The target is tRNA (guanosine(18)-2'-O)-methyltransferase, shown here with the sequence: MVKEELLEYLENFISEERKQRFLEILEDRTKLLTVAIEDVYQLHNTSAVIRSCEVFGIQEAHVIESRYGKRLDDKIAMGAQQWVDVHRYKSTNECIQRLKSDGYKVIATTPHNDSRFLEDFEIEGKTAFLFGTERTGLSQEAMEQSDGFLKIPMLGFTESLNISVSAAIILQHLAVKLRATDLQWQLSDAEKLEKRLDWTKKSIKSIDDILKRYEVEG

The starting design is a 64-residue minibinder with the sequence: SERYIQTVLEYINPDEIPYFFDLLNWWFEKYPKASEDENEDYILFLADIFLTDEGFNKFLEETS

The predicted pose of the binder on its target:
Amino acid sequence: MVKEELLEYLENFISEERKQRFLEILEDRTKLLTVAIEDVYQLHNTSAVIRSCEVFGIQEAHVIESRYGKRLDDKIAMGAQQWVDVHRYKSTNECIQRLKSDGYKVIATTPHNDSRFLEDFEIEGKTAFLFGTERTGLSQEAMEQSDGFLKIPMLGFTESLNISVSAAIILQHLAVKLRATDLQWQLSDAEKLEKRLDWTKKSIKSIDDILKRYEVEG
Amino acid sequence: SERYIQTVLEYINPDEIPYFFDLLNWWFEKYPKASEDENEDYILFLADIFLTDEGFNKFLEETS
Repeated sequence: MVKEELLEYLENFISEERKQRFLEILEDRTKLLTVAIEDVYQLHNTSAVIRSCEVFGIQEAHVIESRYGKRLDDKIAMGAQQWVDVHRYKSTNECIQRLKSDGYKVIATTPHNDSRFLEDFEIEGKTAFLFGTERTGLSQEAMEQSDGFLKIPMLGFTESLNISVSAAIILQHLAVKLRATDLQWQLSDAEKLEKRLDWTKKSIKSIDDILKRYEVEG
Repeated sequence: SERYIQTVLEYINPDEIPYFFDLLNWWFEKYPKASEDENEDYILFLADIFLTDEGFNKFLEETS
């Protein structure tokens, strides 16, 4: 197929070590769990949640807001966040409806009384975790459209955590728990191929010129 | 790595310290053979997560 041929060609422009690293990382990536970040004012917090996705093997992140513009794209390109697929939405309804149409159960992270504690949460299939700001929390719209609720047990006087901290704790815990399940959490072969191609392209400085050459010569 | 950890603790919100150690201890238990560079990269990640922009900039200045 054309994708495999292009990938083989492009892999000549990266080291064997780099290629093998991509293969290793992709074996641990998942789309069974994903995150959605609702209207966080501080770009740093949004970027940090995306970085936790990268560290704990969550391949997709969903960002609900429209104010960052190119600043978010620039922030992602500068760091490890570039290895996560980031989807952007202008409204909470658009994001949640897309997640549900993709088969995700939507779980709000909130200290709400009805929230299940993190250690008691069971992963039953495709699950998306919503995060809101620590000052205002998730919107009523997000809460009403959620299929369930999750909270971190507070060990001291603190009643809420910073969004970046909450996301890191939840994702680390659930990533470990996910891998102990019998669920089919790994990426498909087709999904791995798509990511290998994408990541190889991102690793090549003169990729545009190389792609032009491939089209002419190939 | 001890220097990186102590620098995070200097700027971290004290209420978040138990969670910082939860994530740090998980890393050392999961990757006991990680290199010093790999350990420092992970601690850098935790610093980015737990510190404010100002705190993280000071962390970077003191660990560079």

The site draws on two stretches of the target. One supplies the helical residues His44, Ala48, Arg51, Ser52, Val55 and Phe56. The other supplies Thr158 and Leu161 from a loop, followed by Ser164, Val165, Ala168, Ile169, Gln172 and Val176 from a helix. The starting binder meets this surface with Asp15, Tyr19, Leu23 and Trp26 from its second helix, Tyr42, Phe45, Asp48, Ile49 and Phe50 from its third, and Asp53 from its fourth.

All structures and binding outcomes here come from computed models of the complex and are not measurements. Each variant is built from and compared with the best design so far, initially the starting design.

## Variant 1: position 53

In terms of binding the target, p.Asp53Leu is predicted to make the binder far inferior to the starting design. Binder Asp53 forms a hydrogen bond with target His44, whereas the leucine variant cannot be placed reliably on the target. A purely hydrocarbon side chain probably makes a poor neighbor for the polar imidazole at this spot. Aspartate stays.

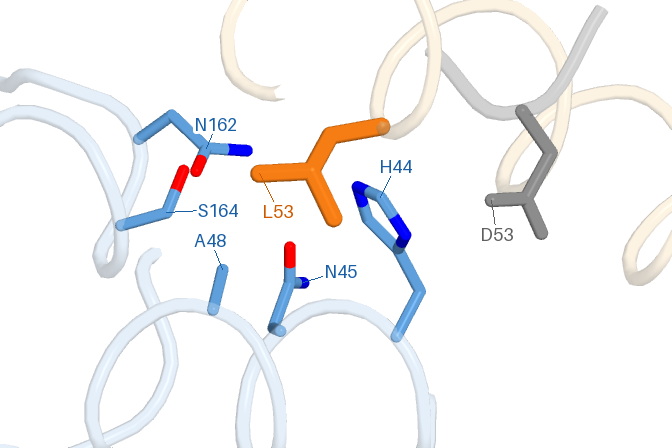
The p.Asp53Leu variant is laid onto the earlier pose, with the old side chain gray, the new one orange, and target His44, Asn45, Ala48, Asn162 and Ser164 blue. Here and below, any dashes link polar atoms that lie close in one sampled model; the text goes by what most predictions agree on, which may be fewer bonds.

## Variant 2: position 16

Following p.Glu16Tyr, predicted binding is greatly reduced. Glu16, on the binder's second helix, only grazes target Leu161, Asn162 and Val165, yet tyrosine leaves the complex without a dependable arrangement. Such light contacts do not explain the loss, although the ring may need more room than is available. The substitution is dropped.

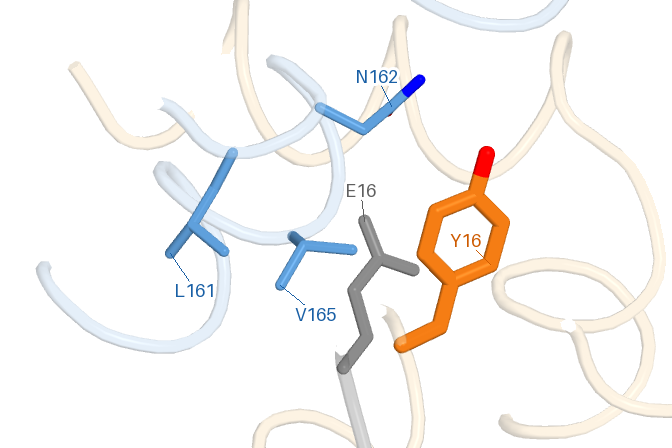
The p.Glu16Tyr variant is overlaid on the earlier pose beside target Leu161, Asn162 and Val165.

## Variant 3: positions 15, 45 and 50

When p.Asp15Met/p.Phe45Met/p.Phe50Thr is introduced, modeled binding is severely weakened. In the starting binder, Asp15 hydrogen-bonds to target Thr158, Phe45 lies against target Arg51, Ser52, Val55 and Phe56, and Phe50 rests on target Val165. With a carboxylate and two rings removed together, no convincing binding mode emerges. The loss cannot be assigned to any one substitution, and none is kept.

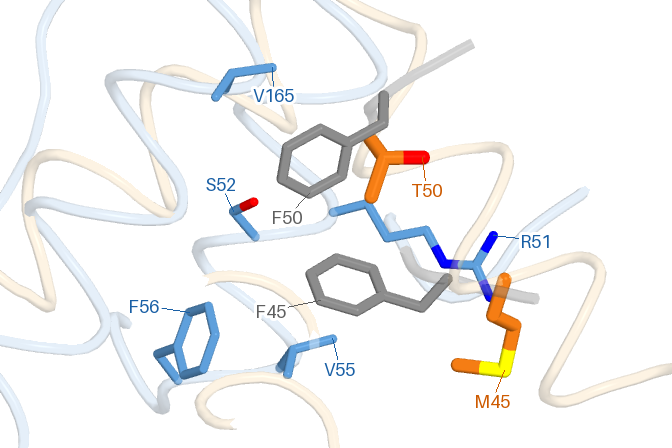
The p.Phe45Met/p.Phe50Thr substitutions are laid onto the earlier pose near target Arg51, Ser52, Val55, Phe56 and Val165.

## Variant 4: position 44

For the p.Leu44Asp variant, the predicted affinity improves greatly. Leu44, on the binder's third helix, has no persistent contact with the target, but aspartate forms a salt bridge with target Arg51. Binder Asp48, already paired with that arginine, now packs against it as well. Two carboxylates one helical turn apart plausibly hold the long, positively charged side chain in place. This variant becomes the best design so far.

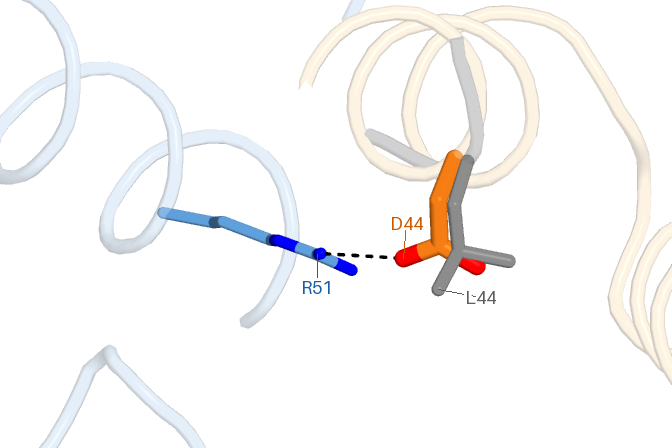
The p.Leu44Asp substitution is shown with target Arg51.

## Variant 5: position 45

As a binder, the p.Phe45Trp variant is expected to be far inferior to the best design so far. Binder Phe45 fits against target Arg51, Ser52, Val55 and Phe56, but with tryptophan the binder's placement becomes uncertain. Both side chains are aromatic, so the larger size or different shape of the indole is the likely difficulty. Phenylalanine is retained.

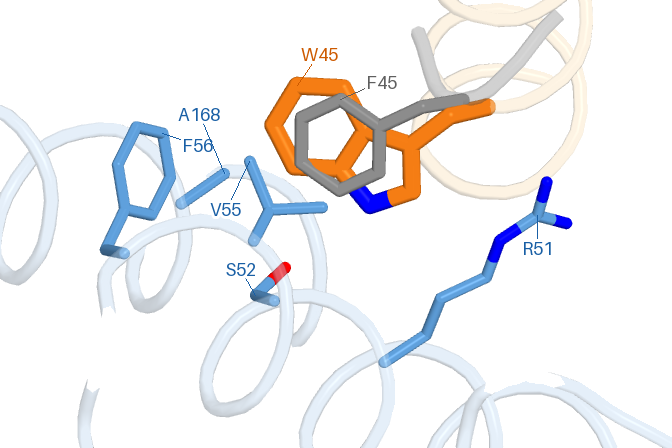
The p.Phe45Trp substitution appears among target Arg51, Ser52, Val55, Phe56 and Ala168.

## Variant 6: positions 23, 44 and 53

Following p.Leu23Phe/p.Asp44Lys/p.Asp53Glu, computed binding is sharply reduced. Beforehand, binder Leu23 sits against target Ala168, Ile169 and Gln172, binder Asp44 pairs with target Arg51, and binder Asp53 both touches and hydrogen-bonds to target His44. Afterward there is no trustworthy complex to inspect. Lysine could repel the arginine and phenylalanine could crowd the target helix, but this variant cannot separate the effects. The combination is discarded.

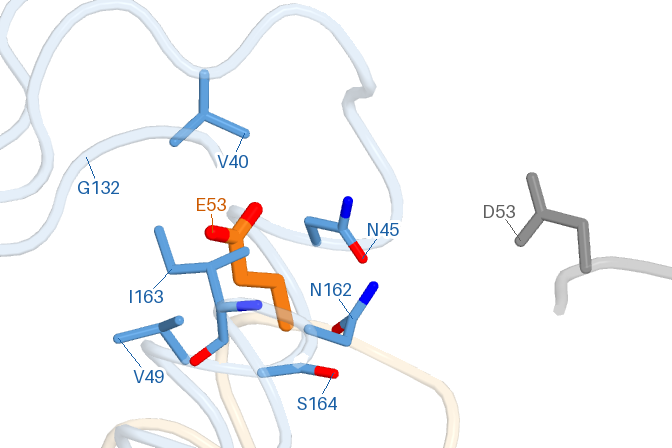
The p.Asp53Glu substitution is overlaid on the earlier pose, with target residues including Asn45, Val49, Asn162 and Ser164.

## Variant 7: position 53

When p.Asp53Glu alone is introduced into the best design so far, predicted binding is improved. Glutamate preserves the negative charge and the packing against target His44, but the hydrogen bond made by aspartate is gone, so the contacts do not explain the gain. Set beside the leucine result, it suggests that acidic character matters more than that particular bond. It also points to the other two substitutions as the likelier trouble in variant 6. Binder Glu53 is carried forward.

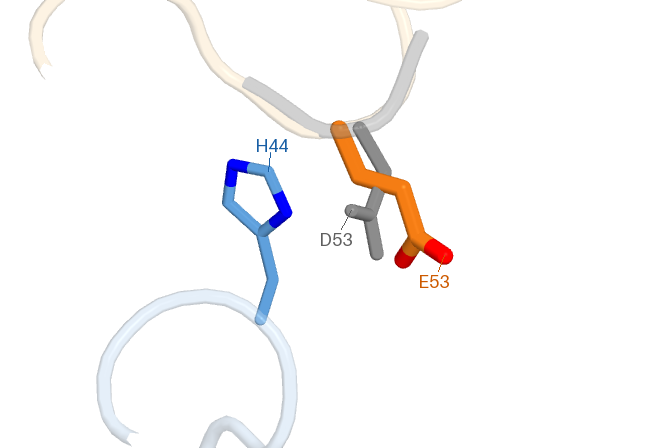
The p.Asp53Glu substitution is shown next to target His44.

## Variant 8: position 23

For the p.Leu23Met variant, the modeled affinity declines steeply. Binder Leu23 lies against target Ala168, Ile169 and Gln172; methionine keeps the first and last of these but exchanges Ile169 for target Phe56. Hydrophobicity alone is apparently insufficient, and branched leucine may fit this surface more closely than a flexible, unbranched chain can. Leucine stays.

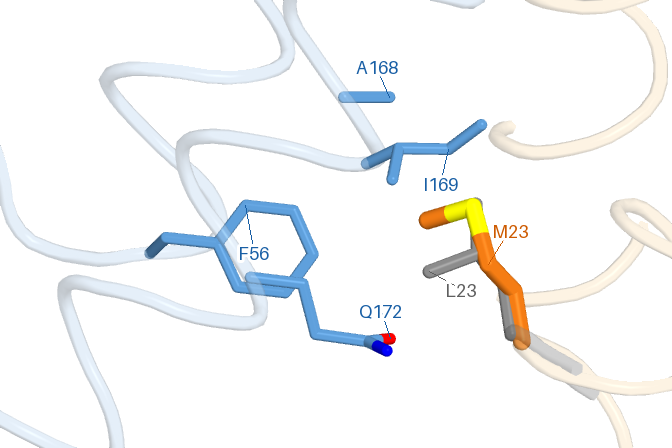
The p.Leu23Met substitution is drawn with target Phe56, Ala168, Ile169 and Gln172.

## Variant 9: position 23

In terms of binding, p.Leu23Lys is predicted to leave the binder far inferior to the best design so far. Where leucine covers target Ala168, Ile169 and Gln172, lysine yields no well-defined complex. Burying an ammonium group on this largely nonpolar patch would presumably strip away its water without offering a countercharge. Lysine is not adopted.

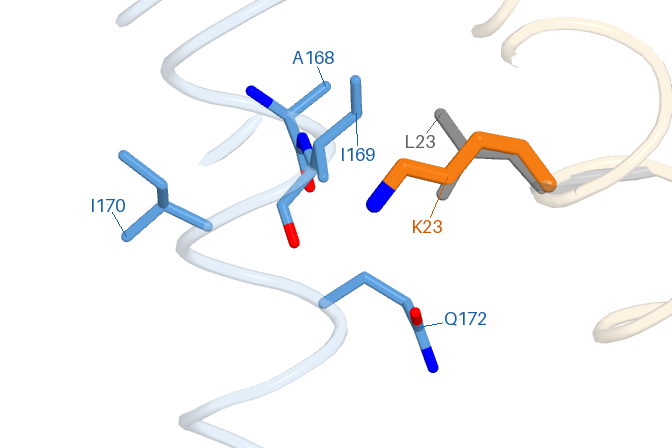
The p.Leu23Lys variant is superimposed on the earlier pose near target Ala168, Ile169, Ile170 and Gln172.

## Variant 10: position 23

Following p.Leu23Glu, binding is expected to be greatly reduced. Leucine's fit against target Ala168, Ile169 and Gln172 again gives way to an uncertain placement of the binder. Since both signs of charge fare badly, the likely problem is having any charge at this position. The design keeps leucine.

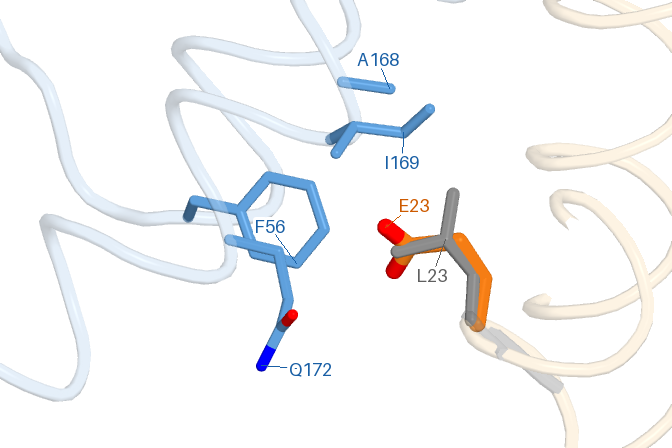
The p.Leu23Glu variant is laid onto the earlier pose beside target Phe56, Ala168, Ile169 and Gln172.

## Variant 11: position 23

When p.Leu23Ser is introduced, computed binding is much weakened. Serine makes a hydrogen bond to target Gln172 but gives up leucine's packing, including that on target Ala168 and Ile169. A new hydrogen bond need not be a net gain, because both partners could otherwise bond to water, and here it seems a poor trade for nonpolar contact. The substitution is set aside.

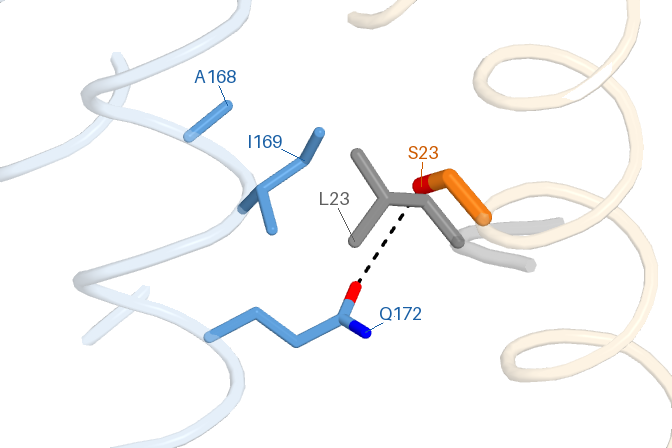
The p.Leu23Ser substitution appears with target Ala168, Ile169 and Gln172.

## Variant 12: positions 10, 42 and 49

For the p.Glu10Lys/p.Tyr42Phe/p.Ile49Val variant, the predicted affinity improves. Position 10, on the binder's first helix, makes no lasting target contact with either residue. Binder Tyr42 only brushes target Val55 and Phe56 in the preceding design, while phenylalanine, lacking the hydroxyl, settles against Val55.

At binder position 49, the smaller valine loses contact with target Ala48 but preserves the backbone hydrogen bond to target Ser164 and the packing against target Ser164, Val165 and Ala168. Closer nonpolar contact at position 42 is one possible contribution, but no substitution is tested alone. All three are carried forward.

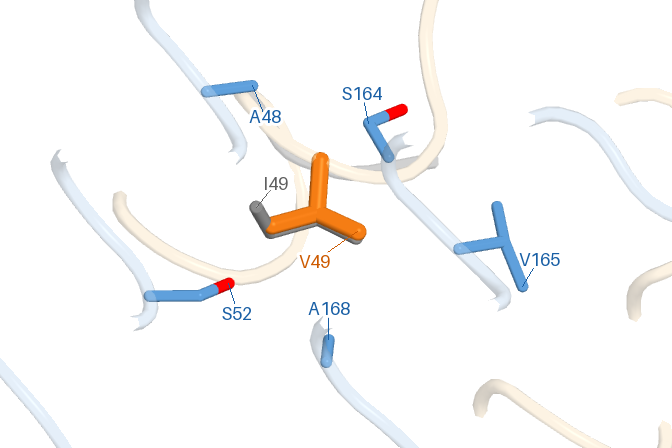
The p.Ile49Val substitution is shown among target Ala48, Ser52, Ser164, Val165 and Ala168.

## Variant 13: position 41

In modeled binding, p.Asp41Tyr puts the binder on par with the best design so far. Binder Asp41 just reaches target Arg51, and tyrosine makes only glancing contact with target Arg51, Glu54 and Ala80. The position seems to lie at the rim of the interface, where neither side chain contributes much. Aspartate remains.

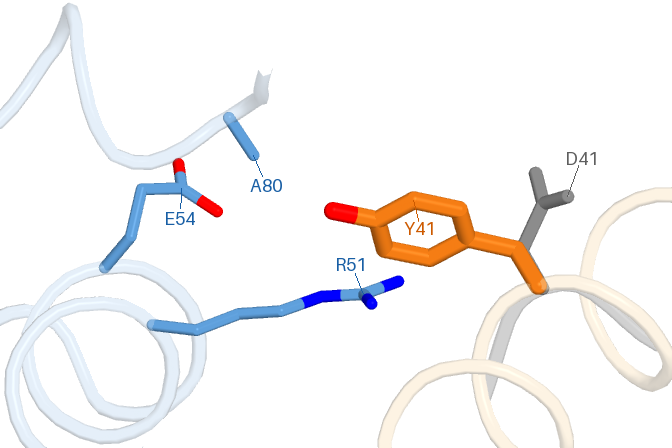
The p.Asp41Tyr substitution is drawn beside target Arg51, Glu54 and Ala80.

## Variant 14: position 45

Following p.Phe45Ala, predicted binding is heavily reduced. Alanine still touches target Arg51 but no longer reaches target Ser52, Val55 or Phe56. Binder Leu23 also loses its contact with target Ile169, so the change extends to the neighboring binder helix. Together with the tryptophan result, this suggests a space that alanine underfills and an indole overfills. Phenylalanine stays.

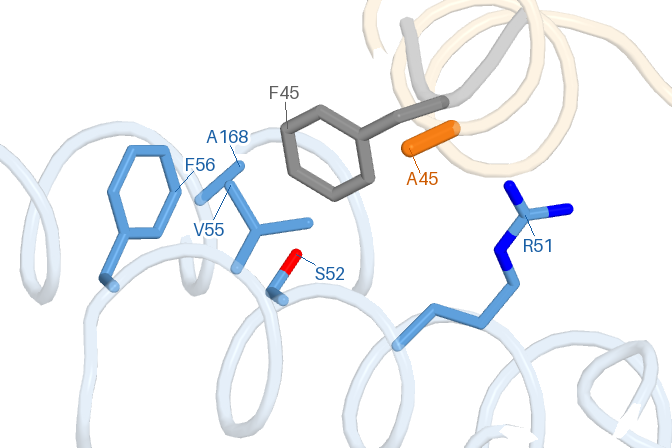
The p.Phe45Ala substitution appears with target Arg51, Ser52, Val55, Phe56 and Ala168.

## Variant 15: position 23

When p.Leu23Phe is introduced on its own, binding is predicted to be severely weakened. In the best design so far, binder Leu23 rests on target Ile169 and Gln172; with phenylalanine, no reliable bound arrangement is found. The rigid ring is probably too bulky here, and it could have been enough to cause the loss in variant 6. Leucine is retained.

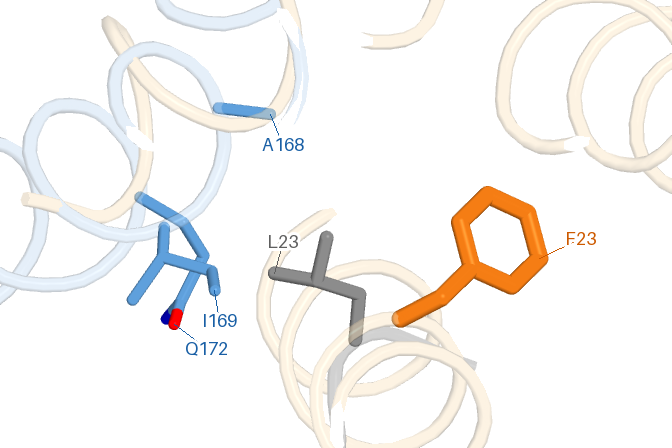
The p.Leu23Phe variant is overlaid on the earlier pose near target Ala168, Ile169 and Gln172.

## Variant 16: position 48

For the p.Asp48Ser variant, the computed affinity declines. The backbone hydrogen bond to target His44 survives, but serine neither packs against target Arg51 nor forms a salt bridge with it. The bridge from binder Asp44 to the same arginine disappears too, which suggests that the two aspartates hold it cooperatively. Binder Asp48 is kept.

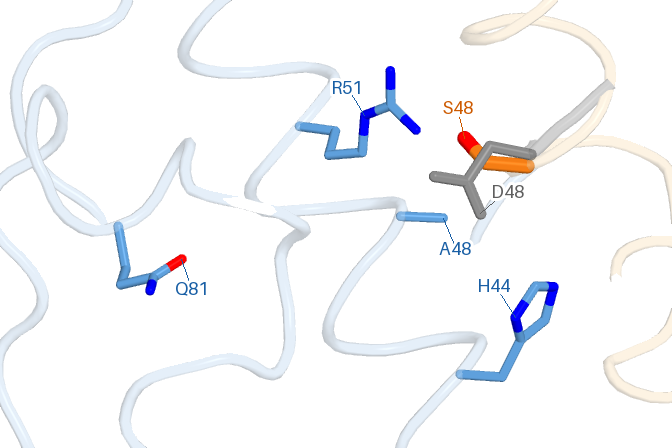
The p.Asp48Ser substitution is shown with target His44, Ala48, Arg51 and Gln81.

## Variant 17: position 26

In terms of binding the target, p.Trp26Phe is expected to leave the binder on par with the best design so far. Binder Trp26 lies across target Phe56, Gln172 and Val176. Phenylalanine maintains the last two contacts, so a smaller ring appears sufficient even without reaching target Phe56. With no clear gain, tryptophan stays.

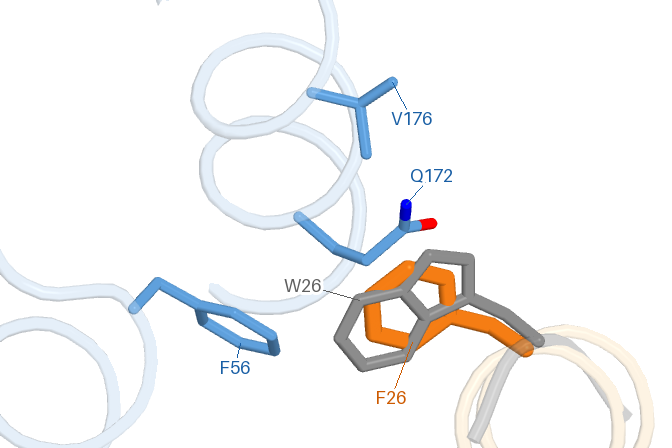
The p.Trp26Phe substitution is drawn with target Phe56, Gln172 and Val176.

## Variant 18: position 26

Following p.Trp26Ser, modeled binding is reduced. Tryptophan's packing against target Phe56, Gln172 and Val176 shrinks to a faint touch on Gln172. Since phenylalanine is tolerated, the position probably needs a broad nonpolar surface, which either ring can supply. Serine is not adopted.

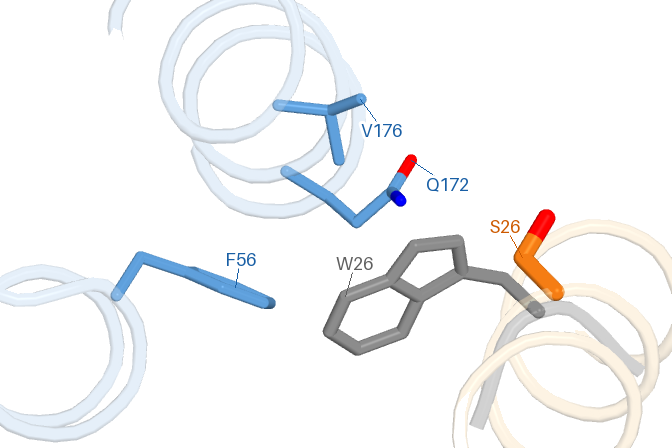
The p.Trp26Ser substitution appears beside target Phe56, Gln172 and Val176.

## The final design

The best design overall is variant 12, which carries p.Glu10Lys/p.Tyr42Phe/p.Leu44Asp/p.Ile49Val/p.Asp53Glu relative to the start. Its sequence is: SERYIQTVLKYINPDEIPYFFDLLNWWFEKYPKASEDENEDFIDFLADVFLTEEGFNKFLEETS

It is predicted to bind far better than the starting design, and its interface is modeled with confidence. In this complex, target His44 also takes part in a backbone hydrogen bond with binder Leu51 and packs against binder Phe56.

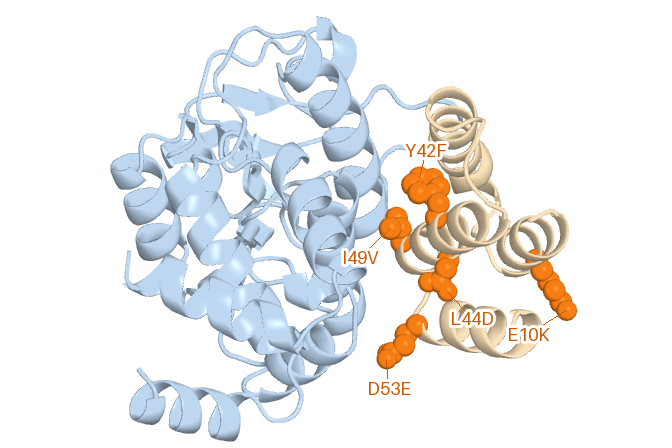
The whole final complex is shown with the target pale blue, the binder pale orange, and the side chains that differ from the start as orange spheres.

## What the target wants from a binder

The predictions favor a closely fitted nonpolar center. Binder position 23 calls for leucine against target Ile169 and Gln172, and position 45 for phenylalanine against target Arg51, Ser52, Val55 and Phe56. Binder position 26 is more permissive, accepting tryptophan or phenylalanine over target Gln172 and Val176.

Beside this center, the models favor acidic side chains: aspartates at binder positions 44 and 48 to share target Arg51, and glutamate at position 53 next to target His44. Binder Lys10, Phe42 and Val49 are supported only as a group. Binder Asp15, Tyr19 and Phe50 also contact the target, although their individual contributions are untested.

The predictions argue against methionine, phenylalanine, serine or a charged residue at binder position 23, and against a larger or much smaller side chain at 45. They also disfavor tyrosine at 16, serine at 26 or 48, and leucine at 53.